The target was glutathione peroxidase from an unclassified Phenylobacterium.

Target sequence: MSEETPPALPDRLSVDPNSPYYDADVLQRNVGVRFKGQDKTNVEEYCVSEGWVRLAVGNSKDRHGNALTMKLQGPVEPYYREG

Starting nanobody, numbered sequentially along the chain: QVQLVESGGGLVQAGGSLRLSCAASRRTDILRAMAWFRQAPGKEREFVAKIRGSDGSTTYGDSVKGRFTISRDNAEYLVYLQMDSLKPEDTAVYYCAAEGYSLFSTDDPFRGYWGQGTQVTVSS

Predicted structure:
Amino acid sequence: MSEETPPALPDRLSVDPNSPYYDADVLQRNVGVRFKGQDKTNVEEYCVSEGWVRLAVGNSKDRHGNALTMKLQGPVEPYYREG
Amino acid sequence: QVQLVESGGGLVQAGGSLRLSCAASRRTDILRAMAWFRQAPGKEREFVAKIRGSDGSTTYGDSVKGRFTISRDNAEYLVYLQMDSLKPEDTAVYYCAAEGYSLFSTDDPFRGYWGQGTQVTVSS
Repeated sequence: MSEETPPALPDRLSVDPNSPYYDADVLQRNVGVRFKGQDKTNVEEYCVSEGWVRLAVGNSKDRHGNALTMKLQGPVEPYYREG
Repeated sequence: QVQLVESGGGLVQAGGSLRLSCAASRRTDILRAMAWFRQAPGKEREFVAKIRGSDGSTTYGDSVKGRFTISRDNAEYLVYLQMDSLKPEDTAVYYCAAEGYSLFSTDDPFRGYWGQGTQVTVSS
């Protein structure tokens, strides 16, 4: 068992490397997101205090290489997945 | 978005060597992985090599194992493909690609970023 304590999960986290909310040290630790009590896939960004997730819409990208996304309001609970 | 630009392609004789470079607009060690793919005319795109961002571990396609080496220079945002003992079947357009992280990615393959490609031609 590791004695290392993972960092506290941030209030807001993005998988976009150009976002100020990108954090590779956190992301490499297998982060999952529960939204409205259910595990949610395709999450691109979350914010707990504002209560939203941003989801990828299919596999399409805009002309700048960013995933097309949509924002959903609701309770958000990020957690570290056991890998 | 991550912008990727390949360079170093060209014409080389069989048995020769080339080194490809990929310049990234972001540090490559903060991405999940950087990779090289190639596509010959009339064939499907083929995985060549991958270097993991977090620890620099490498993986190679079977057809290039032992002949090609992927490496990186994190300070200069560069990824390299050293290609030795080249064969005519290595002729292809070579693409640099980046694999992003995801949230809750059980089998989500990646957020892919791709360069425009560089031609490598190996003559017999």

Every structure and binding outcome here was computed, and none came from a measurement.

## Mutant 1: Arg26

With tyrosine in place of Arg26 in the binder's CDR1, the design ranked about level with the starting nanobody, which remained the reference, meaning the best design so far. Arginine had packed against and hydrogen-bonded to target Asn18, whereas tyrosine only grazed it. Binder Ile30 also lost contact with target Ala24, so these interactions appeared dispensable.

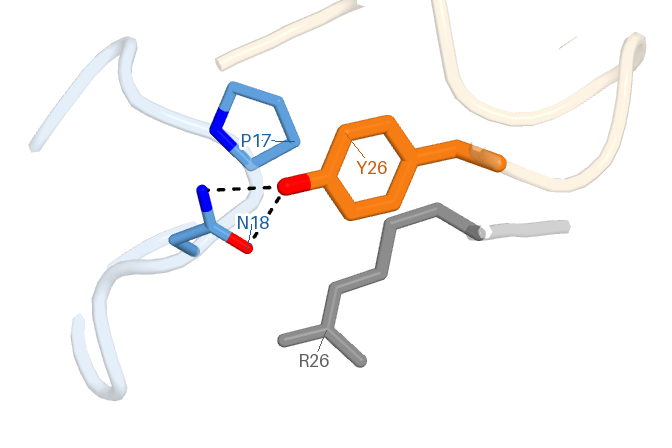
Tyrosine in place of Arg26 near target Pro17 and Asn18, with the old side chain gray, the new one orange and target residues blue. The close-ups each come from a single predicted structure, whose polar contacts are dashed; the description keeps to bonds found in a majority of the models.

## Mutant 2: Gly100

Lysine in place of Gly100 in CDR3 made predicted binding stronger. Glycine had made no lasting contact, while lysine formed a salt bridge with Glu44 on a target strand. That charge pairing probably explained the gain, which came despite binder Ile30 losing contact with target Ala24. This mutant became the reference.

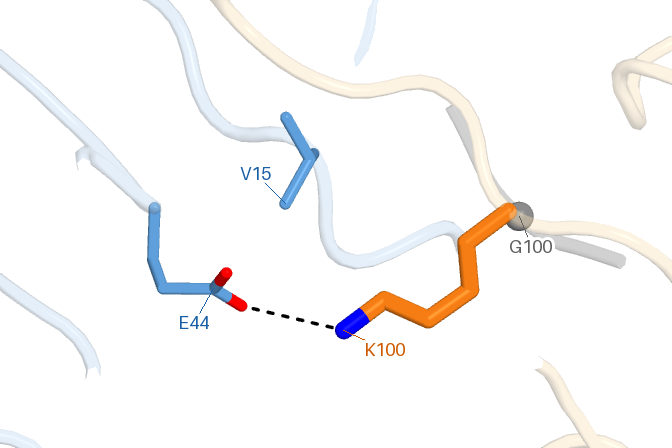
Lysine in place of Gly100, with target Val15 and Glu44.

## Mutant 3: Arg32 and Phe104

Lysine in place of Arg32 in CDR1, together with tyrosine in place of Phe104 in CDR3, left the ranking essentially unchanged. Neither residue at position 32 engaged the target steadily. Tyrosine kept the backbone hydrogen bond to target Val31 and added a hydrogen bond to target Arg81, but lost packing against target Thr41. Neither mutation was retained.

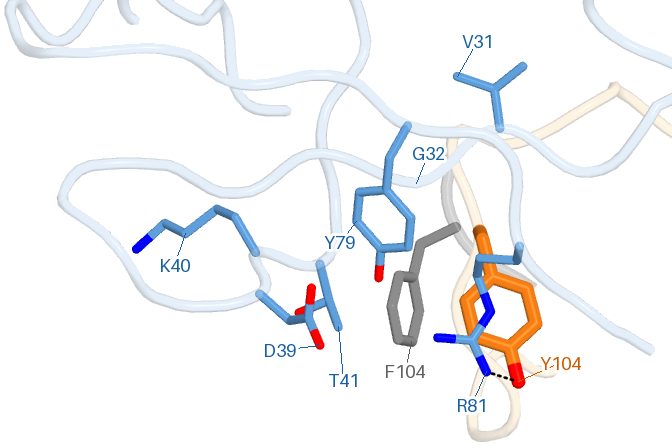
Tyrosine in place of Phe104, with target Val31, Thr41 and Arg81.

## Mutant 4: Tyr101 and Leu103

A mutant with glutamine in place of Tyr101 and phenylalanine in place of Leu103, both in CDR3, ranked far worse. Tyr101 had rested against the target's helical Ala24, Leu27 and Gln28, and Leu103 had occupied a hydrophobic patch of target Leu13, Val15, Leu27, Val31, Val33 and Val43. The mutant could not be placed reliably on the target, and the effects of its mutations could not be separated.

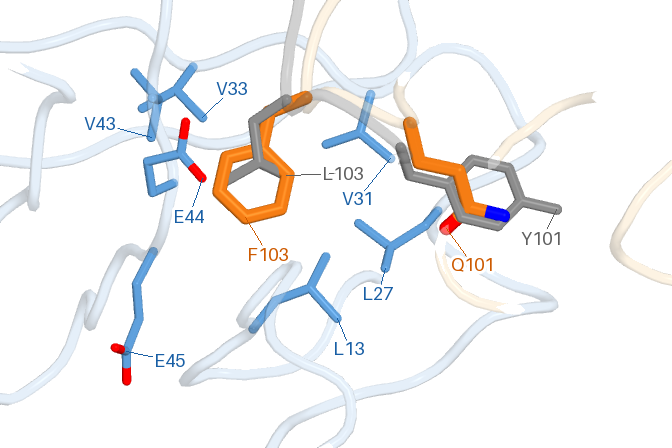
Glutamine in place of Tyr101 and phenylalanine in place of Leu103, with target Leu27, Val31, Val33 and Val43.

## Mutant 5: Phe104

On its own, tyrosine in place of Phe104 made no appreciable difference to predicted binding. The backbone bond to target Val31 survived, while packing shifted from target Thr41 and Arg81 to Lys40 and Thr41. The extra hydroxyl seemed merely tolerated, and the reference stood.

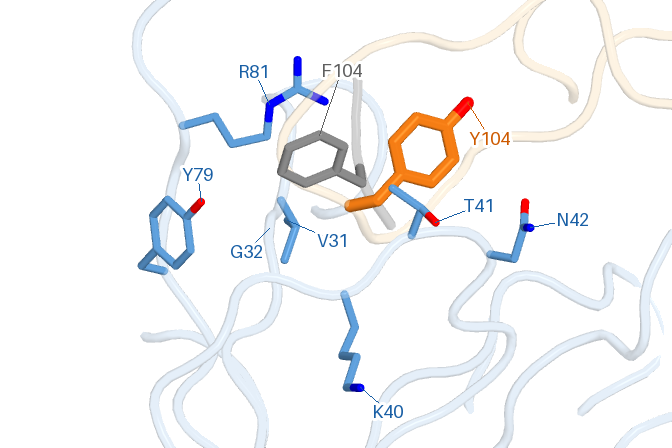
Tyrosine in place of Phe104, with target Val31, Lys40, Thr41 and Arg81.

## Mutant 6: Ser105

Phenylalanine in place of Ser105 in CDR3 ranked alongside the reference and was not kept. Serine had only brushed target Arg81, whereas the ring lay against target Asn30 and Arg81. Extra contact with these polar residues apparently offered little.

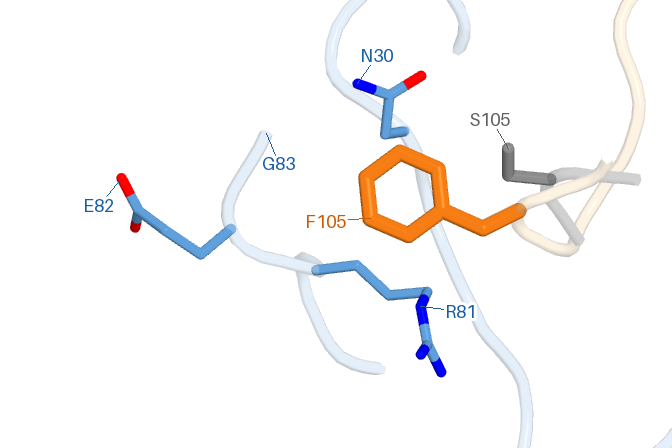
Phenylalanine in place of Ser105, with target Asn30 and Arg81.

## Mutant 7: Arg26 and Leu103

Serine in place of Arg26, combined with lysine in place of Leu103, made predicted binding far weaker. Arg26 had hydrogen-bonded to target Pro17 and Asn18, and Leu103 had filled the hydrophobic patch, but the mutant gave no dependable complex. Burying a charge among leucines and valines would be costly, making lysine the likelier cause, though it was not tested alone.

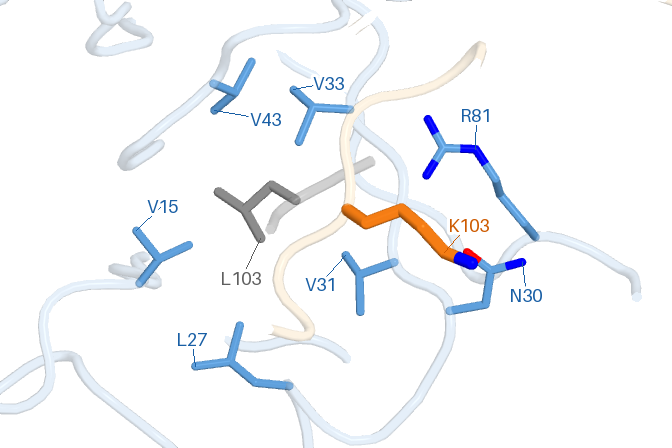
Lysine in place of Leu103, with target Val15, Leu27, Val31, Val33 and Val43.

## Mutant 8: Leu31 and Tyr101

With valine in place of Leu31 in CDR1 and tryptophan in place of Tyr101, the design ranked far worse. Leu31 had touched target Pro17 and Tyr101 the target helix, whereas the mutant's binding position was uncertain. Shortening one side chain, enlarging the other, or both may have spoiled the fit.

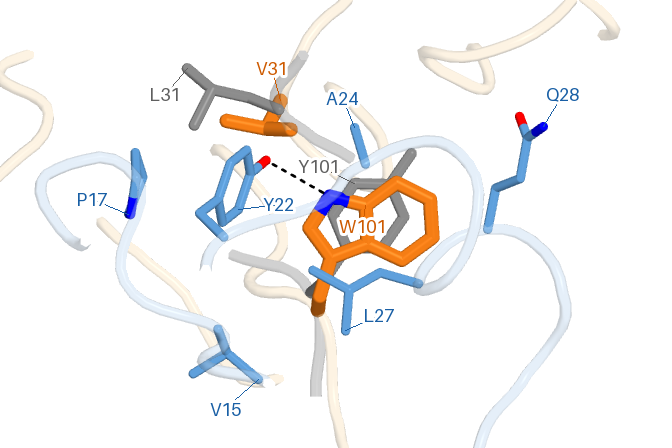
Valine in place of Leu31 and tryptophan in place of Tyr101, with target Pro17, Leu27 and Gln28.

## Mutant 9: Tyr101 and Leu103

Arginine in place of Tyr101 and glycine in place of Leu103 gave much weaker predicted binding. No convincing arrangement of the two proteins emerged. The pair exchanged the ring at the target helix for a flexible, charged chain and removed the side chain from the hydrophobic patch; either could have been responsible.

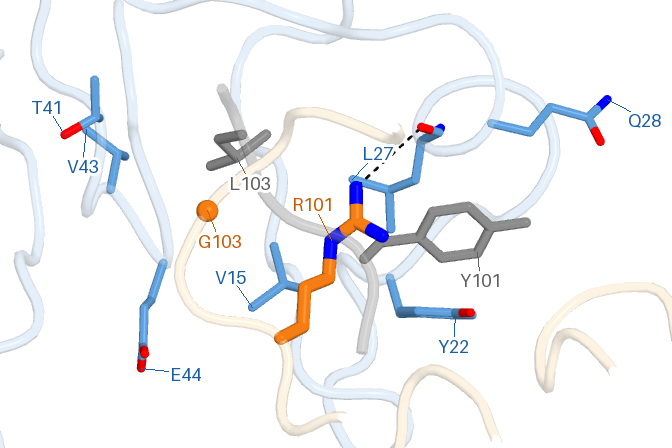
Arginine in place of Tyr101 and glycine in place of Leu103, with target Val15, Leu27, Gln28 and Val43.

## Mutant 10: Tyr101

Asparagine in place of Tyr101 ranked far worse than the reference. This mutation alone left the model unable to settle on a complex. A short polar amide presumably could not replace the ring's broad contact with target Ala24, Leu27 and Gln28.

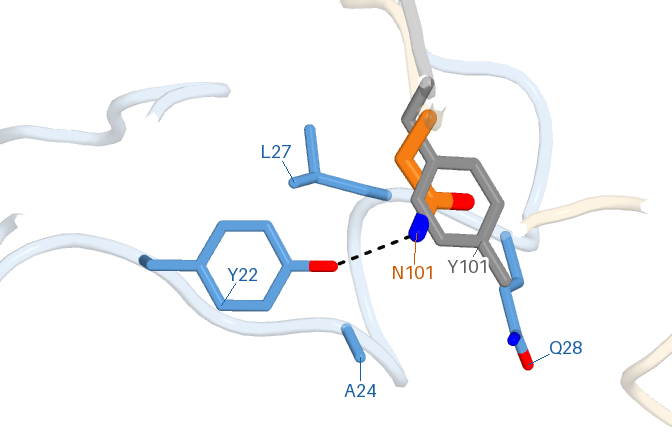
Asparagine in place of Tyr101, with target Ala24, Leu27 and Gln28.

## Mutant 11: Phe104

With glutamate in place of Phe104, predicted binding held steady. The backbone bond to target Val31 disappeared, but the new residue still touched target Thr41, hydrogen-bonded to the backbone of target Asn42 and bonded through its own backbone to target Arg81. The position did not seem to require a ring. The reference was unchanged.

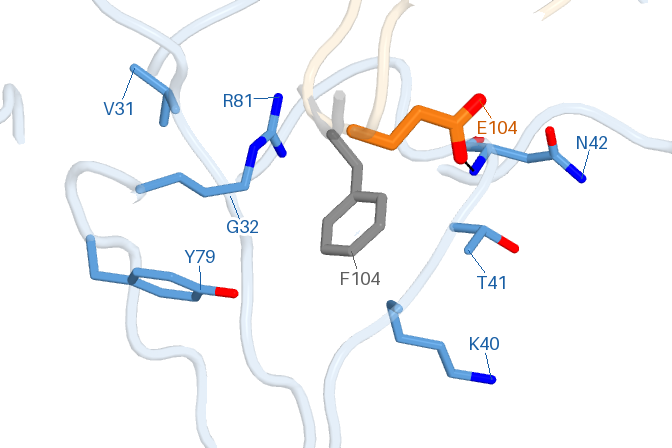
Glutamate in place of Phe104, with target Val31, Thr41, Asn42 and Arg81.

## Mutant 12: Ile30 and Arg111

Pairing tryptophan in place of Ile30 in CDR1 with glutamine in place of Arg111 in CDR3 produced a design that ranked worse. Tryptophan preserved the packing and backbone hydrogen bond with target Tyr22. Glutamine gave up only faint contacts with target Glu44, Gly58 and Asn59, so the contacts did not clearly explain the decline.

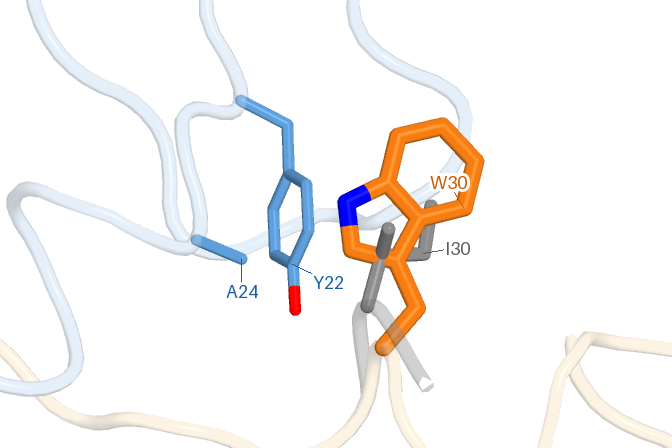
Tryptophan in place of Ile30, with target Tyr22 and Ala24.

## Mutant 13: Arg26

Glutamine in place of Arg26 left predicted binding much as it was. Like arginine, it lay against target Pro17 and hydrogen-bonded to that residue's backbone and to target Asn18, suggesting that the charge was unnecessary. Binder Phe104 gained contact with target Lys40. The reference still carried only the Lys100 mutation.

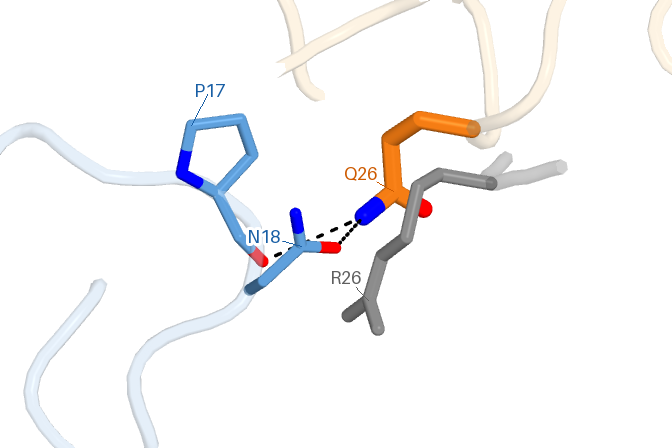
Glutamine in place of Arg26, with target Pro17 and Asn18.

## Mutant 14: Tyr101 and Leu103

The combination of histidine in place of Tyr101 and asparagine in place of Leu103 ranked far worse. No trustworthy interface replaced the earlier packing against the target's helix and hydrophobic patch. Asparagine is close to leucine in size but polar, and histidine is smaller than tyrosine, so both could have eroded nonpolar contact.

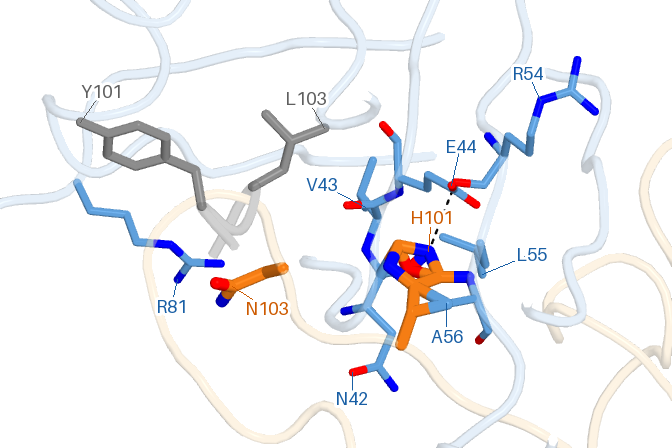
Histidine in place of Tyr101 and asparagine in place of Leu103, with target Asn42, Val43 and Glu44.

## Mutant 15: Phe104 and Ser105

Tyrosine in place of Phe104, with proline in place of Ser105, made predicted binding far stronger. Position 104 lost its backbone bond to target Val31 and its contact with target Arg81, settling against target Thr41 and Asn42. Proline packed against that arginine, which serine had scarcely reached.

Because tyrosine alone had been neutral, the gain appeared to need proline, by itself or in partnership with tyrosine. Its restricted backbone may have held CDR3 in a favorable shape. Both mutations entered the reference.

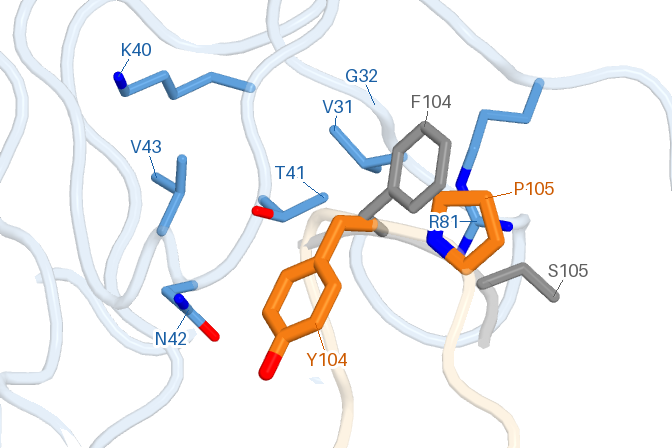
Tyrosine in place of Phe104 and proline in place of Ser105, with target Thr41, Asn42 and Arg81.

## Mutant 16: Tyr101

Proline in place of Tyr101 ranked far worse than the updated reference. Tyrosine had leaned on target Leu27 and Gln28, and without it no reliable binding position was found. Proline lacks both an aromatic ring and a backbone NH, so it may have disturbed packing and loop shape together.

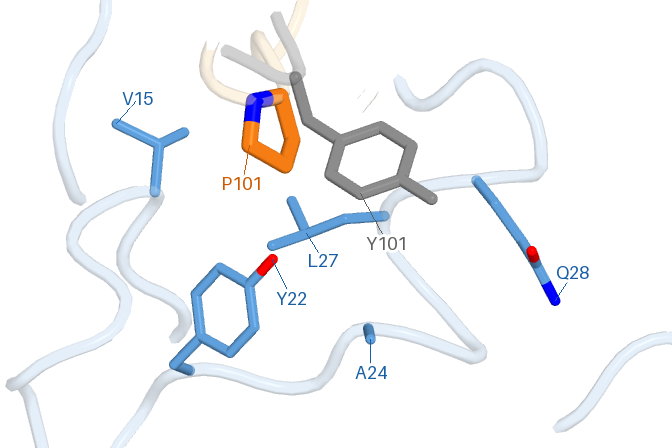
Proline in place of Tyr101, with target Tyr22, Leu27 and Gln28.

## Mutant 17: Arg26

With tryptophan in place of Arg26, the design ranked better and became the reference. Both side chains contacted target Pro17, though the broad indole may have suited the proline ring better. Binder Gln3 and Tyr113 gained hydrogen bonds to target Asn18 and Asn66, respectively. Meanwhile binder Gln1 lost its backbone bond to target Asn18, and binder Val2 left target Pro17. The benefit could also have come from this rearrangement.

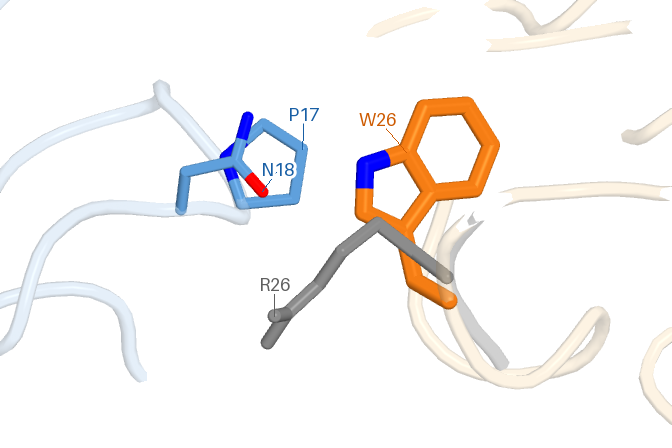
Tryptophan in place of Arg26, with target Pro17 and Asn18.

## Mutant 18: Tyr101

Tryptophan in place of Tyr101 left predicted binding far weaker. It retained contact with target Leu27 and Gln28 and added packing and a hydrogen bond with target Tyr22. However, the hydrogen bonds from binder Gln3 and Tyr113 vanished, as did the packing of binder Lys100 against target Val15. The larger ring may have shifted the rest of the interface.

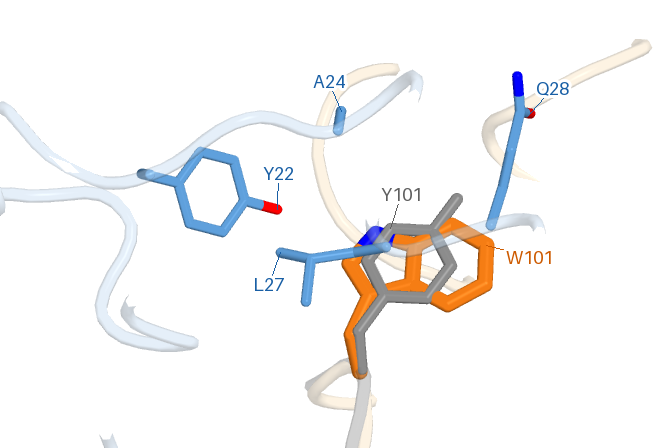
Tryptophan in place of Tyr101, with target Tyr22, Leu27 and Gln28.

## What the predictions favored

Mutant 17 was the best design overall and ranked far better than the start. It carried Trp26, Lys100, Tyr104 and Pro105, and its interface was predicted with confidence.

Final sequence: QVQLVESGGGLVQAGGSLRLSCAASWRTDILRAMAWFRQAPGKEREFVAKIRGSDGSTTYGDSVKGRFTISRDNAEYLVYLQMDSLKPEDTAVYYCAAEKYSLYPTDDPFRGYWGQGTQVTVSS

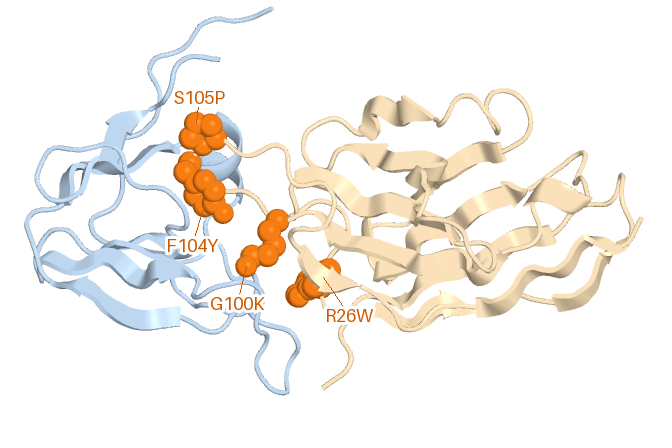
The final complex, with the target pale blue, the binder pale orange and side chains that differ from the start as orange spheres.

The predictions favored an interface centered on the binder's CDR3, with Tyr101 against target Leu27 and Gln28 and the aliphatic Leu103 among the target's valines. They also favored a positive side chain at position 100 to pair with target Glu44, which binder Arg111 also bridged in the final model. Tyr104 with Pro105, beside target Thr41, Asn42 and Arg81, gave the largest gain, although position 104 alone accepted aromatic or acidic residues.

In CDR1, the preferred arrangement put Trp26 and Leu31 against target Pro17 and Ile30 against target Tyr22. Position 26 was tolerant, with tyrosine and glutamine neutral in earlier references.

The predictions argued most strongly against replacing binder Tyr101, where asparagine, proline and tryptophan each ranked far worse alone. They also supported keeping Leu103 over bulkier, polar or charged residues or glycine, although that position was only ever mutated alongside another.